# Editing a nanobody against a chagasin domain protein

The target was a proteinase inhibitor I42 chagasin domain-containing protein, possibly just one domain of it.

Target sequence: MSFYNDPEIPIKVILGQTFTISLESIPSTGYTWEANYDSTVIELLKPQRFVPNTSAVGGSGLELFDFQTKQHGKTQIKMKMQREWEETPKEVKIFEVHIE

The starting binder was a nanobody of 124 residues: QVQLVESGGGLVQPGGSLRLSCAASGFTSSLKSMAWFRQAPGKEREGVSWLFVNYDLTTYVDSVKDRFTISRHNANNTVYLQMNMLKPEDTAIYYCAASSGLIMNDLREHYAYWGQGTQVTVSS

The two are predicted to dock like this:
Amino acid sequence: MSFYNDPEIPIKVILGQTFTISLESIPSTGYTWEANYDSTVIELLKPQRFVPNTSAVGGSGLELFDFQTKQHGKTQIKMKMQREWEETPKEVKIFEVHIE
Amino acid sequence: QVQLVESGGGLVQPGGSLRLSCAASGFTSSLKSMAWFRQAPGKEREGVSWLFVNYDLTTYVDSVKDRFTISRHNANNTVYLQMNMLKPEDTAIYYCAASSGLIMNDLREHYAYWGQGTQVTVSS
Repeated sequence: MSFYNDPEIPIKVILGQTFTISLESIPSTGYTWEANYDSTVIELLKPQRFVPNTSAVGGSGLELFDFQTKQHGKTQIKMKMQREWEETPKEVKIFEVHIE
Repeated sequence: QVQLVESGGGLVQPGGSLRLSCAASGFTSSLKSMAWFRQAPGKEREGVSWLFVNYDLTTYVDSVKDRFTISRHNANNTVYLQMNMLKPEDTAIYYCAASSGLIMNDLREHYAYWGQGTQVTVSS
């Protein structure tokens, strides 16, 4: 299982494997990450996880998005950091996924 | 600006155990991830185990899961790899690697800092 946080690095996995996108956030600010993906190709596993920074005060941490691969091919995962009530994301990261 | 030094390699019988150490020195406050890689004769260097420095998160390649444990001692900036139930196929040069980014992958070019390696030989 591999963890990814840099959209410049293609996610290369074998069908049947899981992988994790890990992204920093400070949920107390109202900003959290959301994933958009093709659910026929990959599936987001539940529950989504949050791991607090062990050295930080103020609630920062990693949001972990675990995906199960379902089909061979190439797909994208679009990660948006935004507040639920706002339509414009603060940050967008697009990951390329290559499932062999 | 960061130096990594591995130790603890050696010759061990199948089923045995070794603990590798990776001592980090220099500007270590910038490090966010550390990893162990290995390279067997005639094979490409592969990732073995990974740790995020400021998070209680570790992961392992499937072939060593439940046999190897990566850990870190904050007080002395040392990362360990406890290797149990060693097999002949674990024979390799083991390298400690580190990055200032949150990286858990087997792409060696994404790790800026590397140790010189320590040999682990598992032989009857």

Residues are numbered sequentially along each chain, without an antibody numbering scheme. The target's site spanned an N-terminal stretch including Phe3, Tyr4, Asn5 and Ile9, the strand bearing Ser22 and Glu24, the segment from Arg49 to Thr54, and a strand with Gly61, Leu62 and Leu64. The nanobody met it through its CDR2 and CDR3 loops.

Every structure and effect described here came from computer prediction, not from measurement. Each trial edited the best design so far, called the incumbent, and was compared with it.

## Trial 1

With Tyr55Ser, Leu102Tyr and Asn105Leu, the nanobody was predicted to bind more weakly. In CDR2, Tyr55 had hydrogen-bonded to the target's Glu24 and lain against Val51, Pro52, Asn53, Gly61 and Leu62. In CDR3, Leu102 had contacted target Glu24 and made a backbone hydrogen bond to Asn5, while Asn105 only grazed Ile9. The variant could not be placed reliably. Losing the broad tyrosine ring was a plausible cause, though not an isolated one.

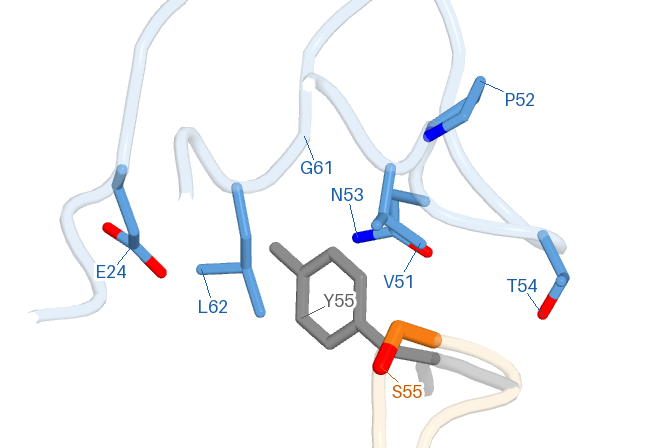
Tyr55Ser near target Glu24, Val51, Pro52 and Leu62, with the old side chain gray, the new one orange and target residues blue. Here and below, any dashes link polar atoms that lie close in one sampled model; a bond that most other predictions lack is treated as absent in the text.

## Trial 2

Tyr55Phe, Leu102Gln and Asp106Tyr were together computed to be unfavorable. Phenylalanine kept the ring at 55 but lacked the hydroxyl for bonding to target Glu24, and glutamine made position 102 polar. Asp106, in CDR3, had made no lasting contact. With no dependable model of the complex, the loss could not be pinned on the hydroxyl or any other change.

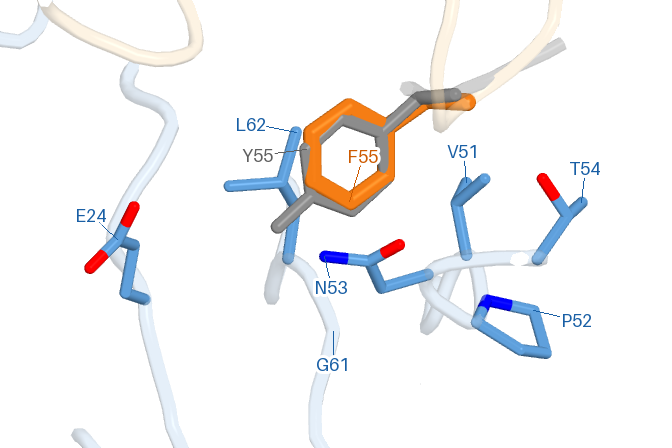
Tyr55Phe beside the target's Glu24, Pro52, Asn53 and Leu62.

## Trial 3

Combining Lys32Arg, Met104Val and His110Phe led to weaker predicted binding. Lys32, in CDR1, had no regular partner, whereas CDR3's Met104 and His110 had rested against target Phe3 and Ile9, respectively. The new binding arrangement was uncertain. A short, branched valine may have failed to reach Phe3, but the other edits could also have contributed. The starting design remained the incumbent.

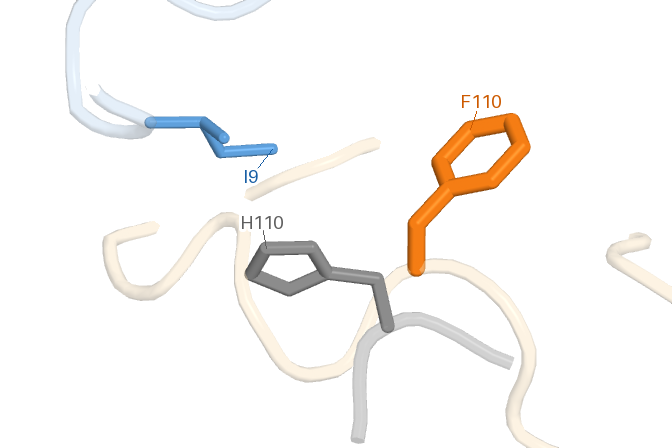
His110Phe near target Ile9, with the variant laid onto the earlier design's pose.

## Trial 4

The single edit Asn105Thr was predicted to make binding tighter, and it was carried forward. Asparagine had brushed target Ile9, and threonine held no persistent contact. Elsewhere, the binder's Lys32 gained a salt bridge to target Glu24, while its Thr59 lost contact with Phe3. The benefit may therefore have been indirect, with the branched threonine altering how CDR3 sat.

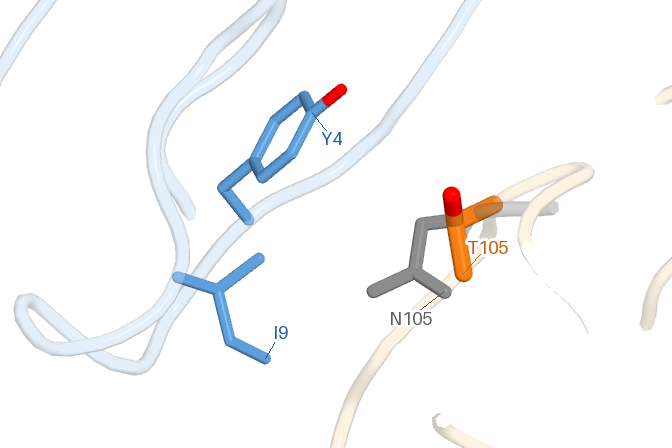
Asn105Thr with the target's Tyr4 and Ile9.

## Trial 5

Phe52Trp was computed to be unfavorable. This CDR2 phenylalanine had nestled against target Phe3 and Leu62, a good hydrophobic match, and the tryptophan variant had no reliable placement. Since tryptophan is also aromatic, the likely problem was fitting its larger double ring into the same space.

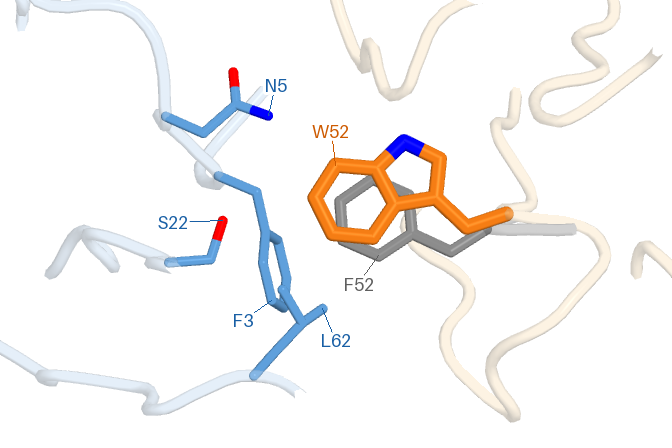
Phe52Trp among target Phe3, Asn5, Ser22 and Leu62.

## Trial 6

A variant carrying Tyr55Asn, Leu57Lys and His110Lys was predicted to bind far more weakly. It gave up the Tyr55 ring and put lysines where CDR2's Leu57 had met target Leu64 and where His110 had met Ile9. No trustworthy complex emerged. Charged groups are costly to bury against hydrocarbon side chains, so any of these edits could have hurt.

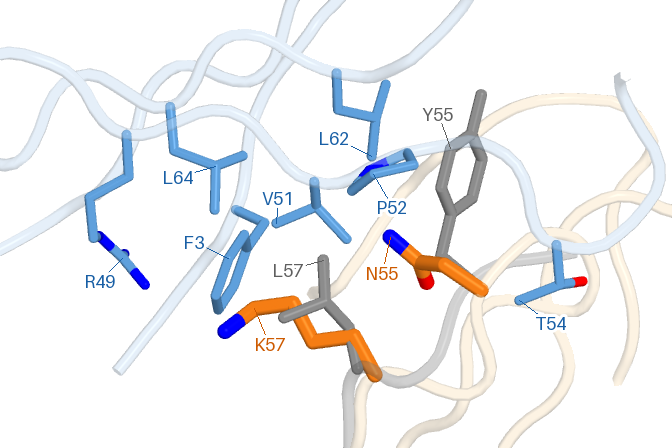
Tyr55Asn and Leu57Lys near target Phe3, Val51, Leu62 and Leu64, with the variant laid onto the earlier design's pose.

## Trial 7

On its own, Leu57Asn weakened predicted binding. Leucine had pressed against target Leu64, but asparagine only skimmed Leu64 and Phe3. The two side chains are similar in size, which suggested that this greasy patch needed a nonpolar partner.

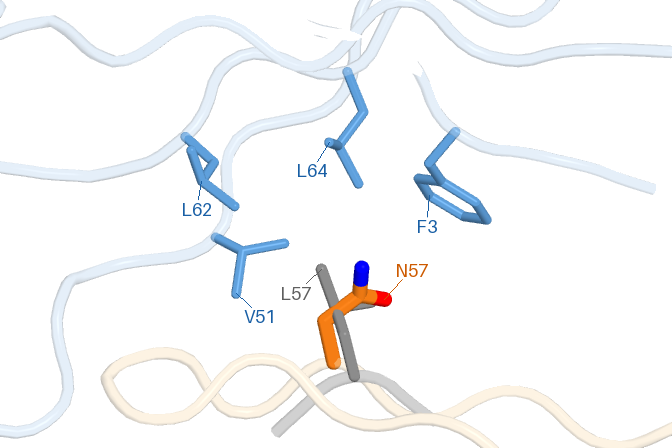
Leu57Asn facing the target's Phe3, Val51, Leu62 and Leu64.

## Trial 8

Tyr55Val, Ile103Tyr and Met104Phe were computed to be highly unfavorable as a set. In the incumbent, CDR3's Ile103 lay against target Ile9, and Met104 both touched Phe3 and shared a backbone-to-backbone hydrogen bond with it. The variant's position was unresolved. Valine probably covered too little of the Tyr55 patch, and the new rings may have crowded CDR3.

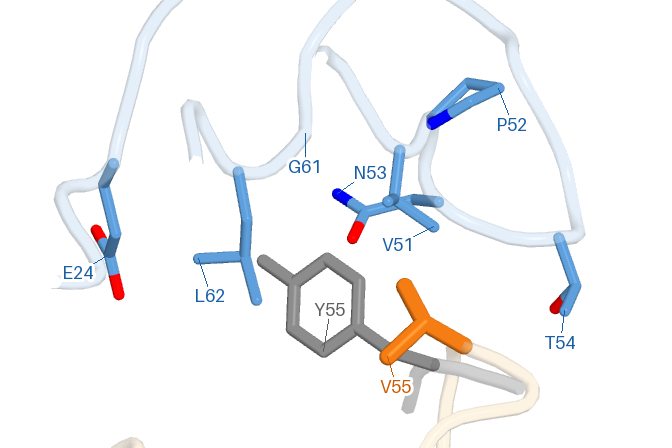
Tyr55Val with target Glu24, Val51, Pro52 and Leu62.

## Trial 9

With Asn54Gly and Ile103Gln, the nanobody was predicted to bind far more tightly, and it became the incumbent. In CDR2, Gly54 kept the backbone hydrogen bonds that Asn54 had made to target Thr54, so these needed no side chain. Gln103 traded firm contact with Ile9 for glancing contact with Phe3 and Ile9.

Elsewhere, the binder's Thr59 regained target Phe3 and Thr105 settled against Tyr4, while the Lys32 salt bridge to Glu24 and the Leu102 hydrogen bond to Asn5 disappeared. Glycine's flexibility may have eased the fit of CDR2, but neither edit was tested alone.

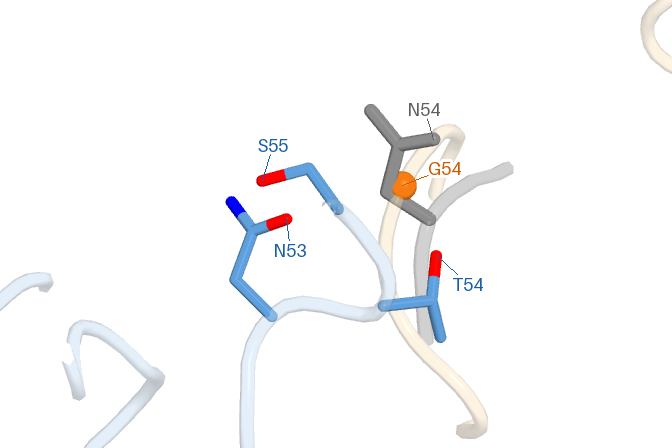
Asn54Gly next to the target's Asn53, Thr54 and Ser55.

## Trial 10

Asp56Gly paired with Leu102Phe was computed to be unfavorable. Asp56, in CDR2, had lightly touched target Val51, Pro52 and Thr54; glycine brushed only Thr54. Leu102 had lain against Asn5 and Glu24, whereas phenylalanine met Glu24 and Leu62 and made a backbone hydrogen bond to Ser22. The binder's His110 gained target Tyr4, but Leu57 lost Leu64. The new contacts apparently did not repay those surrendered.

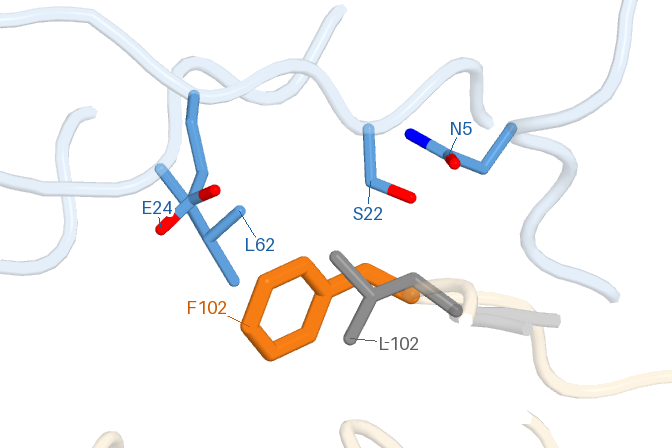
Leu102Phe among target Asn5, Ser22, Glu24 and Leu62.

## Trial 11

His110Ile made predicted binding far weaker. Histidine had sat against target Ile9, which isoleucine scarcely reached. Extra hydrophobicity was no substitute for fit, and the flat histidine ring may have suited this spot, although that contact alone hardly explained so large a loss.

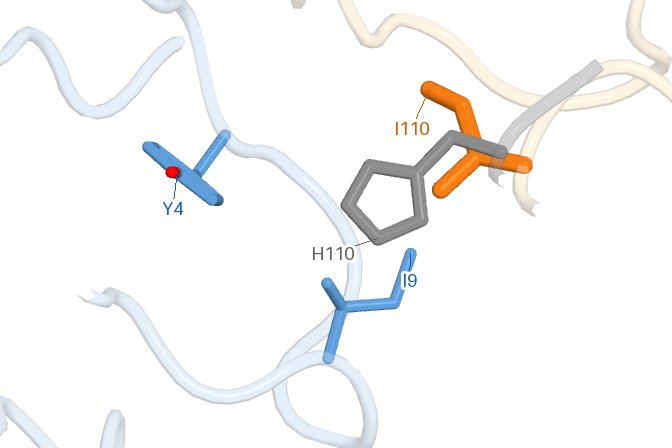
His110Ile near the target's Tyr4 and Ile9.

## Trial 12

Tyr55Ser, now by itself, was computed to be strongly unfavorable, and the variant could not be positioned with confidence. In this incumbent, Tyr55 no longer hydrogen-bonded to target Glu24 but still covered Val51, Pro52, Asn53, Gly61 and Leu62. Serine offers a hydroxyl without a ring, so the result pointed to that broad coverage as tyrosine's main contribution.

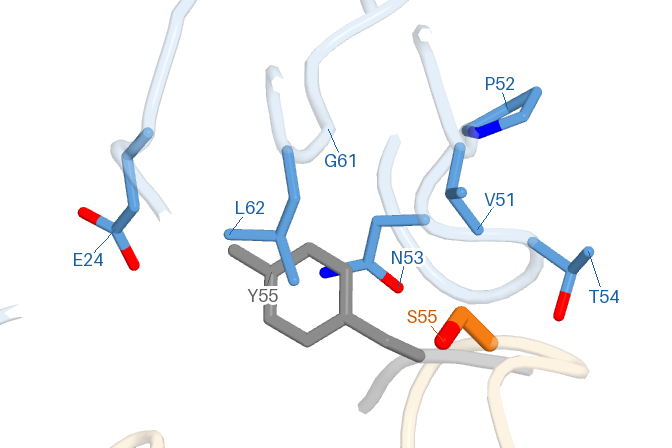
Tyr55Ser with target Val51, Pro52, Asn53, Gly61 and Leu62.

## Trial 13

The combination of Asp56Met and Leu102Ile was predicted to bind much more weakly. Asp56 had skirted target Val51, Pro52 and Thr54, and Leu102 had leaned on Asn5 and Glu24. No credible arrangement replaced these contacts. Isoleucine branches closer to the backbone than leucine and may have fitted poorly, but the loss of aspartate could equally have mattered.

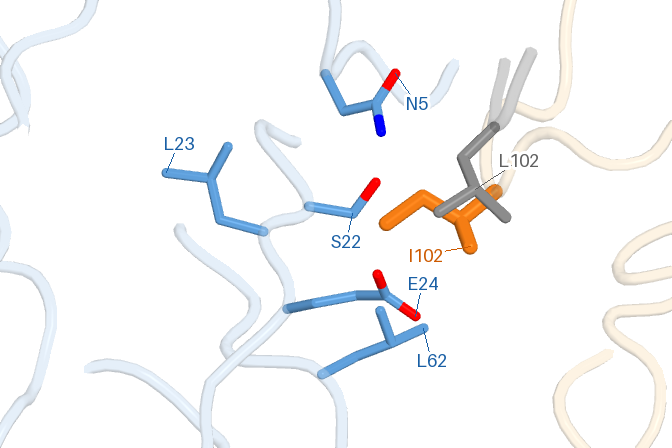
Leu102Ile beside target Asn5, Ser22, Glu24 and Leu62.

## Trial 14

Leu31Ile left predicted binding essentially unchanged and was not kept. Neither side chain at this CDR1 position engaged the target consistently, as suited a mild swap away from the interface.

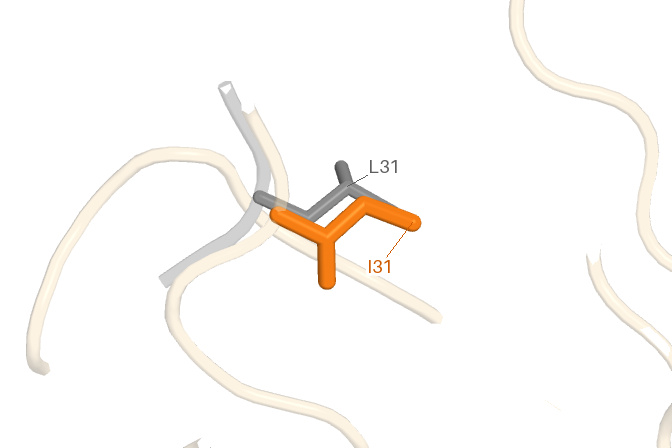
Leu31Ile, with no target residue close enough to be drawn.

## Trial 15

Gly101Leu, Gln103Ile and Leu107Asn, all in CDR3, were computed to be highly favorable and were carried forward. Glycine had made no regular contact, but Leu101 reached target Ile9. The restored Ile103 grazed Tyr4 as well as the Phe3 and Ile9 that glutamine had brushed. Position 107 stayed clear of the target before and after. New hydrophobic contact with Ile9 was the most visible explanation, though the edits shared the credit.

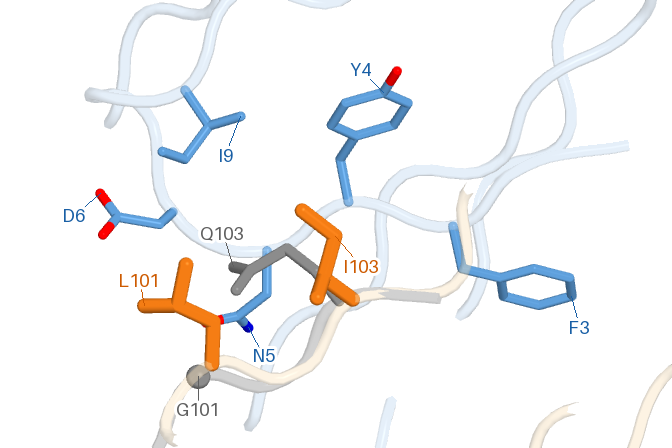
Gln103Ile and Gly101Leu along the target's Phe3, Tyr4, Asn5 and Ile9.

## Trial 16

Gly54Asn, Ile103Tyr and Met104Tyr produced far weaker predicted binding. Gly54 had bonded through its backbone to target Thr54, Ile103 had skimmed Phe3, Tyr4 and Ile9, and Met104 had held Phe3 by packing and a backbone hydrogen bond. The variant lacked a dependable binding mode. As in trial 8, rings at 103 and 104 may have been too bulky, but the return of Asn54 was another candidate.

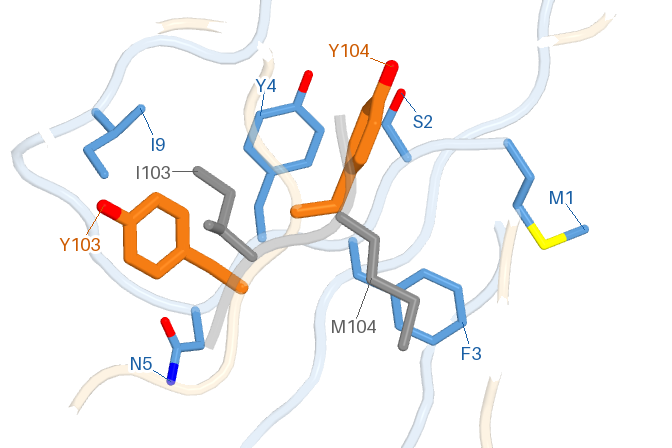
Met104Tyr and Ile103Tyr near target Ser2, Phe3, Tyr4 and Ile9.

## The final design

The best design came from trial 15 and differed from the start by Asn54Gly, Gly101Leu, Asn105Thr and Leu107Asn. It was predicted to bind far more tightly than the start, with a confidently modelled interface.

Final sequence: QVQLVESGGGLVQPGGSLRLSCAASGFTSSLKSMAWFRQAPGKEREGVSWLFVGYDLTTYVDSVKDRFTISRHNANNTVYLQMNMLKPEDTAIYYCAASSLLIMTDNREHYAYWGQGTQVTVSS

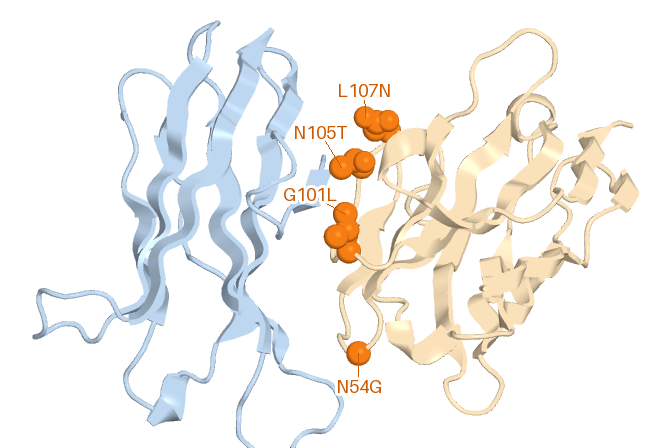
The whole final complex, with the target pale blue, the binder pale orange and side chains that differ from the start as orange spheres.

## What this target wants from a binder

The predictions favored well-fitted, largely hydrophobic contacts supported by backbone hydrogen bonds. In CDR2, that meant phenylalanine at 52 against target Phe3 and Leu62, a broad tyrosine ring at 55 over Pro52, Asn53, Gly61 and Leu62, and nonpolar leucine at 57 against Phe3 and Leu64. Thr59 also met Phe3, and glycine at 54 sufficed for backbone bonding to target Thr54.

In CDR3, they favored Leu101 and His110 against target Ile9, Leu102 against Asn5, Met104 along Phe3 and Thr105 beside Tyr4. Of these, only His110 and Thr105 were supported by single edits.

The clearest things to avoid were a larger ring at 52, a small side chain at 55, a polar one at 57 and isoleucine at 110. Aromatic pairs at 103 and 104, and replacements at 56 or 102, also fared poorly in the predictions, but always alongside other edits.